Nanobody substitutions against a Flexistipes DUF493 protein

The target was a DUF493 domain-containing protein from Flexistipes: MANRFDELMEFPSIYTFKIIGKNSGTFKKDVQNLKTEDREWEQTEALSKGDNYISFRLTTVIENSDELEYFYRHISKIRDLHFYV

The starting nanobody, numbered sequentially along its chain, was: QVQLQESGGGLVQTGGSLRLSCKASGRTSSILLVAWSRQAPGKQREFVASILVGLGNTYYSGSVKGRFTVSRDNAKETVYLQMNDLKPEDSAVYYCAANARAPGGSPGTFETYWGRGTQVTVSS

This is the structural model for those sequences.
């Protein structure tokens, strides 16, 4: 059974998540907790809206569509999340 | 609901070019990813190219890399597939698809919407 990403990408793939939320310790901690220890991660940040918001770009190799779904489900549960793209 | 409409298919000679368009309507702000897939008679539908609409990152199958370019215009409602150096094996029905954040589902889940397809035929 294909999940929502199987026919829309090939894997493995270098993939970037962009996650925007309040510039809070809670948000930042939850974002750091996304980064699993089983792979290499690249991260960049940017502040916006008078430093009230922060965006993270997290880049890693995604091995299959189930991993994408896993990460998006965990992103959606981040405290102080504004949105993700 | 997201609706997708492909256009731009047709008959073209080997070595020629076509540009396909995918117009999206409905809940377009929920779209994460737009992809092109294709299906030739008797074959399974296969991935061609995709774009993350928020970030602009693009992905290509090995068979089309270097010949096809996926892009999005400044109006976020239309995604293009520029197909260059076309070969007879590129002949297929080309489908536009979108993964959109599911409004009635669990957070972090997606629904996939498919267009009806546009025929591309590359003659020898």
């Amino acid at each position: 059974m294909a999940n929502r990403f199987d026919e829309l990408m090939e894997f493995p793939s270098i993939y970037t998540f962009k996650i925007i939320g309040k510039n809070s310790g809670t948000f930042k901690k939850d974002v750091q907790n996304l980064k699993t220890e089983d792979r290499e991660w690249e991260q960049t940040e940017a502040l916006s809206k008078g430093d009230n918001y922060i965006s993270f770009r997290l880049t890693t190799v995604i091995e299959n569509s189930d991993e994408l779904e896993y990460f998006y489900r965990h992103i959606s549960k981040i405290r102080d999340l504004h949105f993700y793209v | 609901q997201v609706q997708l409409q492909e256009s731009g298919g047709g008959l073209v000679q080997t070595g020629g070019s076509l540009r396909l368009s995918c117009k999206a309507s409905g809940r377009t702000s929920s779209i994460l990813l737009v992809a092109w897939s294709r299906q030739a008679p008797g074959k399974q539908r296969e991935f061609v190219a995709s774009i993350l609409v928020g970030l602009g990152n693009t992905y290509y199958s090995g068979s089309v890399k270097g010949r096809f370019t996926v892009s999005r215009d400044n109006a976020k409602e239309t995604v293009y597939l520029q197909m260059n150096d076309l070969k007879p094996e590129d002949s297929a029905v080309y489908y536009c698809a979108a993964n959109a954040r599911a409004p009635g589902g669990s957070p972090g889940t997606f629904e996939t919407y498919w267009g009806r397809g546009t025929q591309v035929t590359v003659s020898s």

Every structure and binding effect described here is a computational prediction, not a measurement.

1. The first candidate was S50→R, and the predicted verdict was a large loss. In the binder's CDR2, S50 had hydrogen-bonded to the backbone of target L8. With arginine, no reliable bound arrangement emerged, perhaps because a long, charged side chain could not fit where serine had.

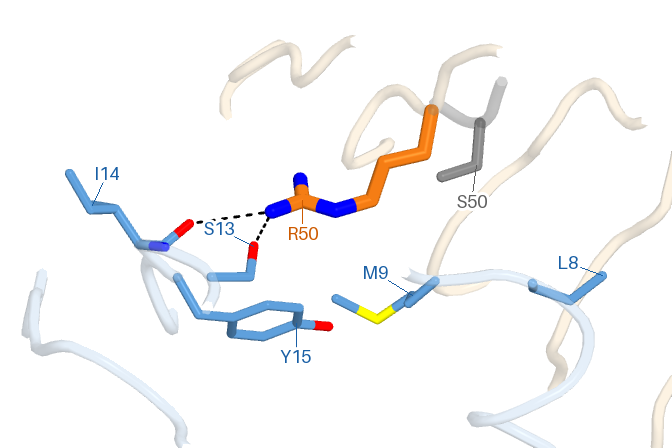
S50→R near target L8, M9 and Y15, with the old side chain gray, the new one orange and target residues blue. Dashes in these pictures mark polar contacts in a single prediction; only those that persist from model to model count as bonds in the text.

2. L33→M/R101→K was predicted to bind better than the parent sequence, and replaced it. In CDR1, leucine had touched target F5 and L8, whereas methionine kept only L8. In CDR3, lysine preserved arginine's packing and backbone hydrogen bond with target Y84. The contacts did not explain the gain, and neither substitution could be credited alone.

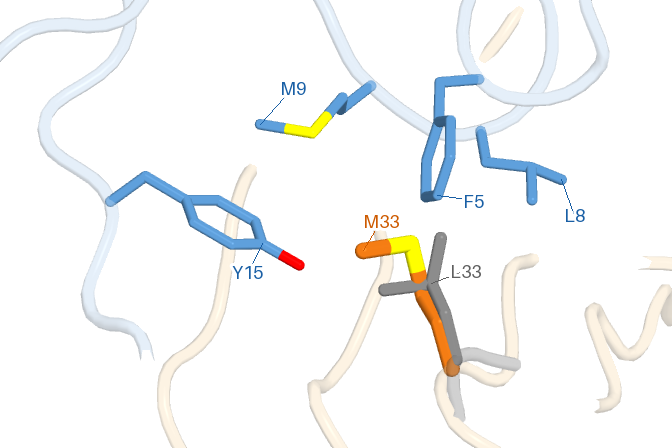
L33→M beside target F5, L8, M9 and Y15.

3. Carrying S50→D/T112→L, the modelled complex appeared far less stable. Binder S50 had bonded to target L8, and T112 in CDR3 had rested against target R4, but this candidate found no convincing placement. Both charged replacements at position 50 had now fared badly, suggesting a need for a small, neutral residue, although the leucine may have contributed.

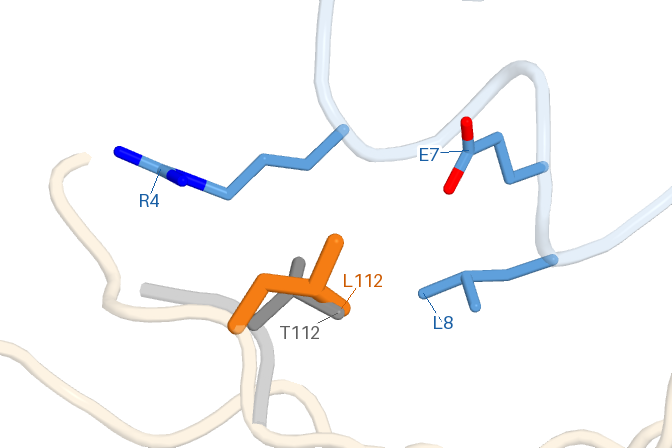
T112→L near target R4, E7 and L8, overlaid on the earlier design's pose.

4. For N57→V/F110→I, the predicted outcome against the parent sequence was a loss. Valine in CDR2 could not reproduce asparagine's hydrogen bond to target T16. In CDR3, isoleucine kept target F5 and added R4, but gave up the phenylalanine's contact with Y72. Binder L32 also left F5. Either substitution could have been responsible.

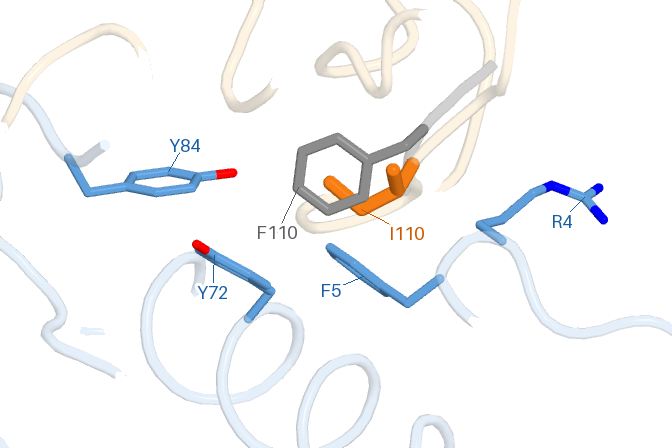
F110→I among target R4, F5, Y72 and Y84.

5. Next came F110→W, with a large predicted loss as the verdict. Phenylalanine had bridged target F5 and Y72. Tryptophan lay against Y72 and R73 instead, with a backbone bond to R4, and binder L32 again lost F5. The larger ring probably disrupted a closely fitted hydrophobic cluster.

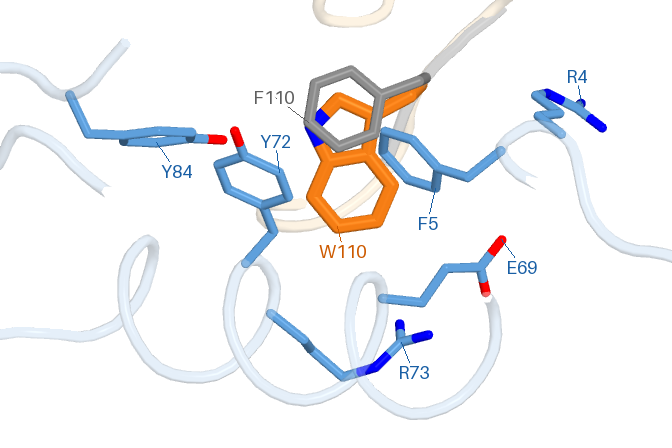
F110→W with target F5, Y72, R73 and their neighbours.

6. The prediction placed N99→A above the parent sequence, and it was carried forward. This CDR3 asparagine had packed against target L8, while alanine only grazed F5 and L8. Binder M33, however, now reached target F5 and M9. Removing a polar amide from these nonpolar surroundings may have let the methionine settle in.

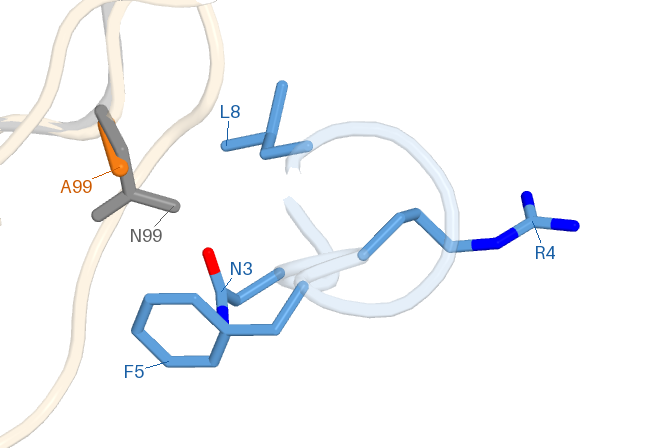
N99→A near target N3, R4, F5 and L8.

7. With G54→P/K101→E, the predicted complex looked much less stable. Glycine in CDR2 had only brushed target V85, but the binder shifted, putting proline against target R4, F5 and L8. Glutamate lost lysine's hold on target Y84, and binder Y59 lost its bond to the I14 backbone. Proline's rigidity, the charge reversal, or both could have moved the binder.

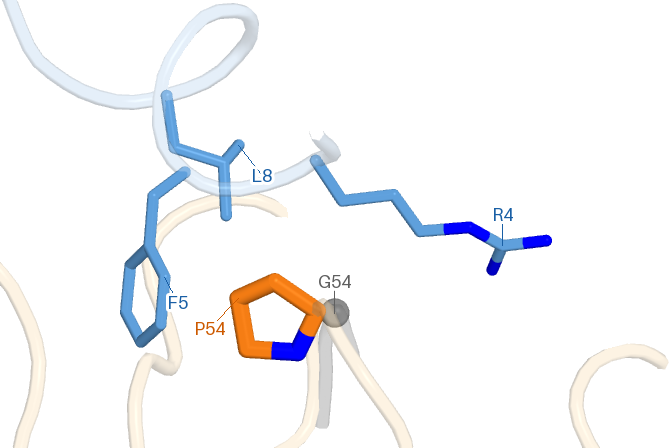
G54→P near target R4, F5 and L8, with the old binder overlaid on the new pose.

8. L32→V/P107→H came out as a loss in predicted binding. In CDR1, leucine had contacted target F5 and Y72, whereas the shorter valine met only V85. In CDR3, histidine made just glancing contact with target R73 and S76, and proline's backbone bond to S76 was gone. Both positions gave something up, so the cost could not be assigned to one.

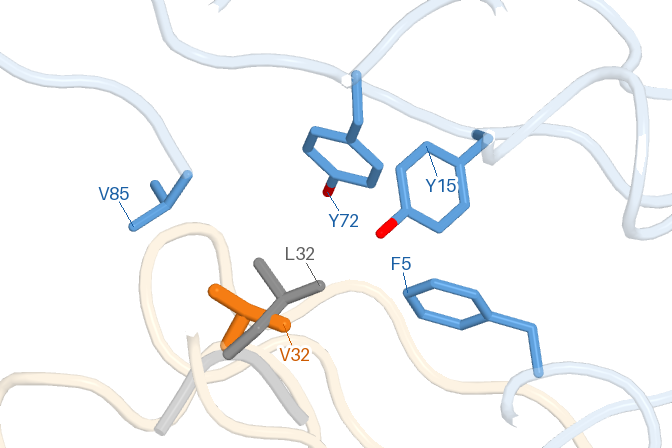
L32→V among target F5, Y15, Y72 and V85.

9. For Y59→A, the computed verdict was a heavy loss. This CDR2 tyrosine had packed against target M9 and S13 and hydrogen-bonded to the I14 backbone. Alanine made no lasting contact, and binder S50 lost its bond to target L8 too. The tyrosine seemed to steady this whole part of the interface.

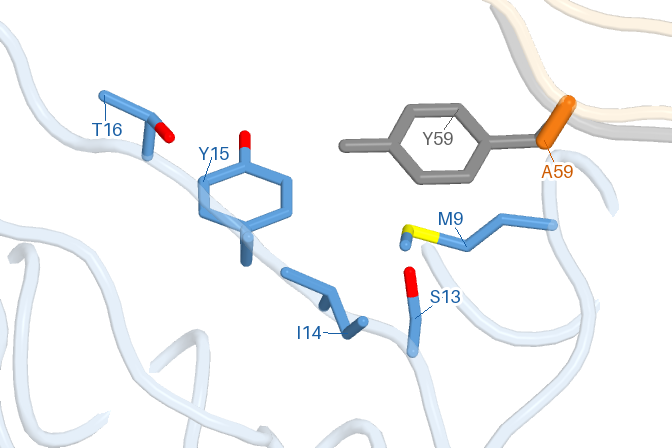
Y59→A facing target M9, S13 and I14.

10. K101→L fell below the parent sequence in predicted binding. Lysine had both lain against target Y84 and bonded to its backbone, while leucine scarcely reached it. The position apparently suited a long side chain ending in a hydrogen-bond donor, which arginine and lysine offered and leucine and glutamate did not.

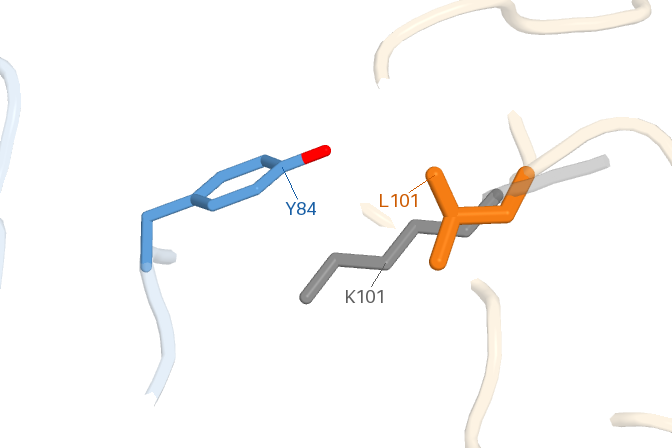
K101→L beside target Y84.

11. Carrying L52→F, the complex was predicted to be far less stable. In CDR2, phenylalanine kept leucine's contact with target Y15 and added M9. But binder M33 lost target F5 and M9, and binder L55 lost K18. The ring may have gained its extra contact by crowding out its neighbours.

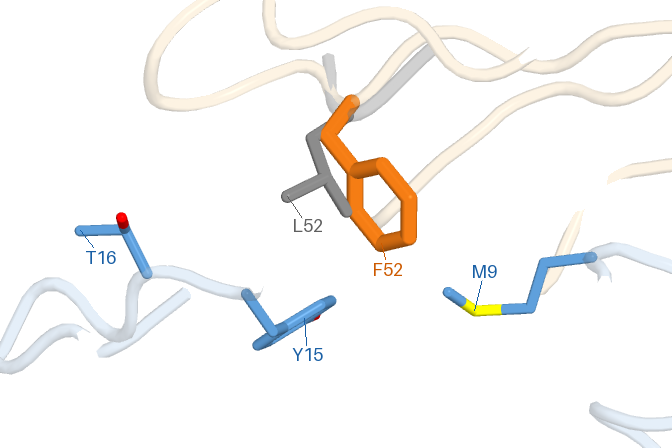
L52→F next to target M9, Y15 and T16.

12. The predicted outcome for Y59→S was a large loss. Like alanine, serine lost the tyrosine's contacts with target M9, S13 and I14, and the bond from binder S50 to target L8 disappeared again. A hydroxyl alone was evidently insufficient, probably because the ring supplied both reach and packing surface.

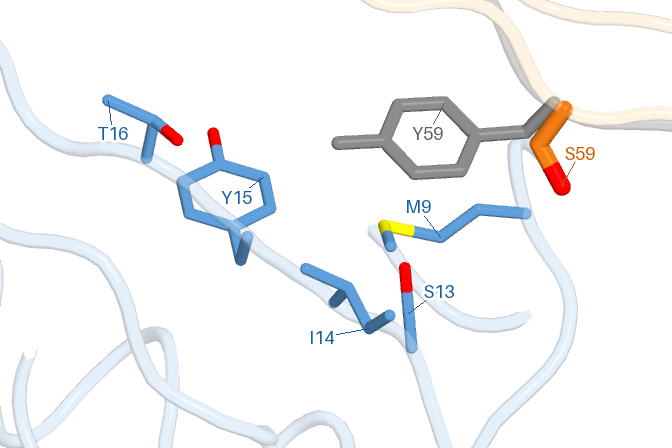
Y59→S facing target M9, S13 and I14.

13. Then came M33→S, and the predicted verdict was a steep loss. In the parent sequence, methionine lay against target F5, L8, M9 and Y15. Serine yielded no trustworthy binding arrangement. A short, polar side chain would presumably leave this hydrophobic patch unfilled, where leucine and methionine had each occupied it.

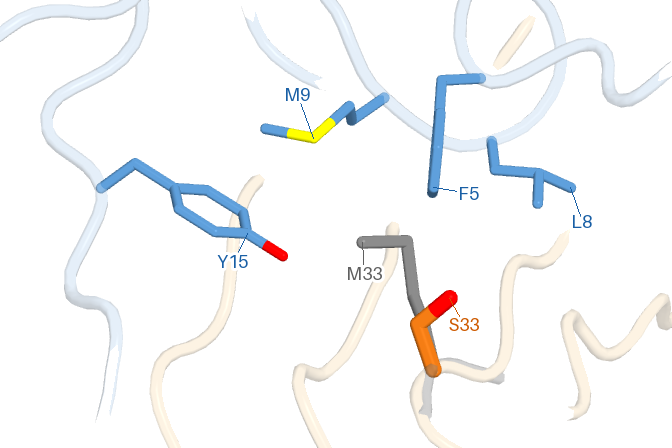
M33→S near target F5, L8, M9 and Y15, overlaid on the earlier design's pose.

14. The calculation put L32→R/L52→G far below the parent sequence. The two binder leucines had covered target aromatics, L32 meeting F5 and Y72, and L52 meeting Y15. Without them, the binder could not be placed with confidence. Burying a charge or opening a cavity could each explain that.

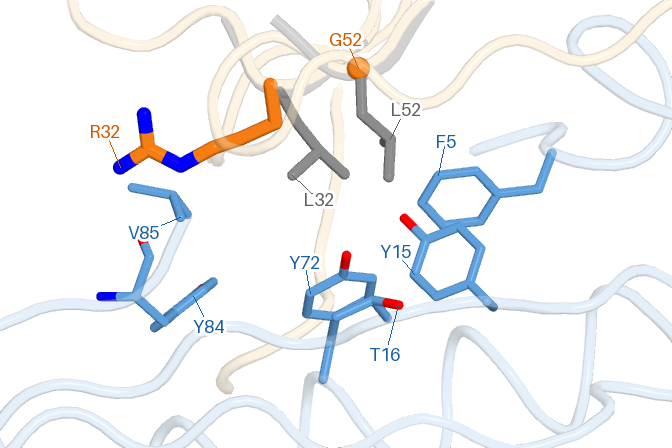
L32→R/L52→G near target F5, Y15 and Y72, overlaid on the earlier design's pose.

15. With L32→M, the modelled complex appeared less stable. Methionine kept target Y72 and touched V85, but lost leucine's contact with F5, as valine had. Being hydrophobic did not seem to be enough, and leucine's length and branching probably fitted this spot better.

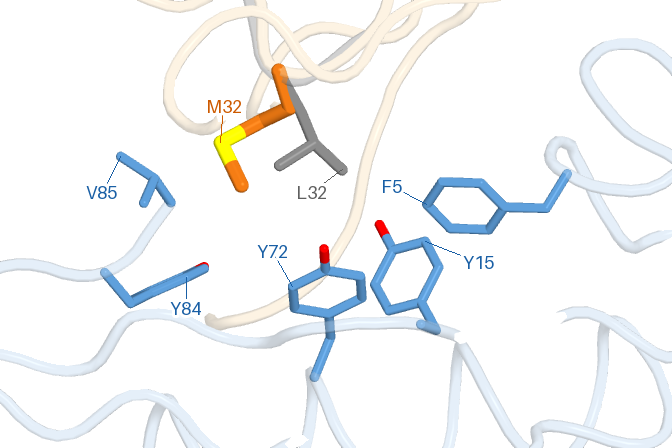
L32→M among target F5, Y72 and V85.

16. For G54→V, the predicted binding outcome was a gain, and the substitution was kept. Where glycine had only skimmed target V85, valine packed against it, plausibly adding hydrophobic surface without displacing the binder as the proline-containing candidate had. Binder M33 lost target M9, and framework S37 lost its bond to the target E7 backbone, so neither contact appeared essential.

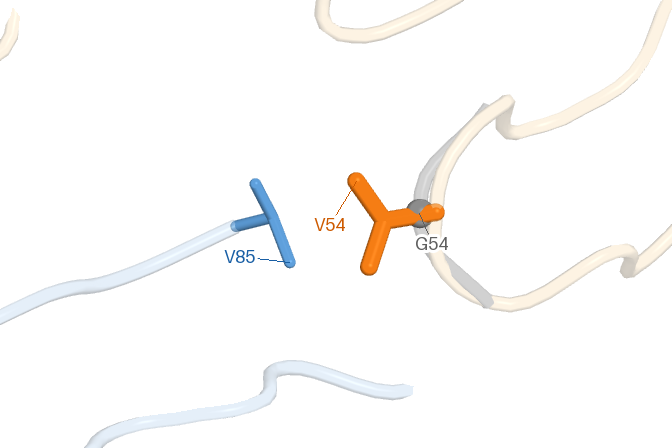
G54→V beside target V85.

The best design carried L33→M/G54→V/N99→A/R101→K. It had a confidently modelled interface and was predicted to bind far better than the starting nanobody.

Its sequence was: QVQLQESGGGLVQTGGSLRLSCKASGRTSSILMVAWSRQAPGKQREFVASILVVLGNTYYSGSVKGRFTVSRDNAKETVYLQMNDLKPEDSAVYYCAAAAKAPGGSPGTFETYWGRGTQVTVSS

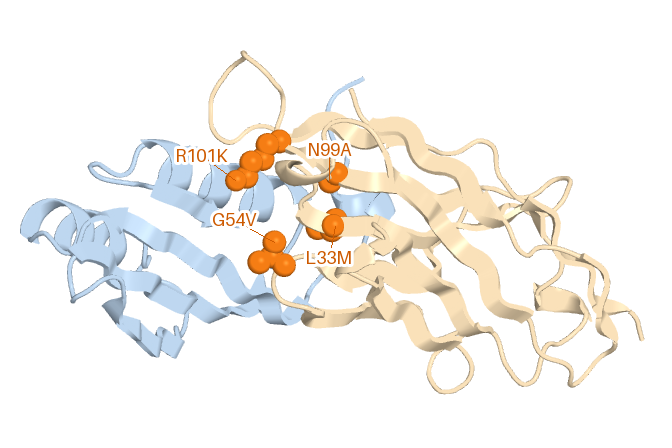
The final complex, with the target pale blue, the binder pale orange and side chains that differ from the start as orange spheres.

Overall, the predictions favored a binder that covered the target's hydrophobic patch around F5, L8, M9, Y15 and Y72 with well-fitted side chains. That meant leucine at binder positions 32 and 52, methionine at 33 and phenylalanine at 110, with a small alanine at 99 and a valine at 54 to meet target V85.

They also favored three hydrogen bonds to the target backbone: from a small serine at 50 to L8, from tyrosine at 59 to I14, and from a long, basic residue at 101 to Y84. The changes to avoid, by these predictions, were larger rings at 52 or 110, short side chains at 33 or 59, charge at 50, and replacements at 32 or 101 that gave up target F5 or Y84.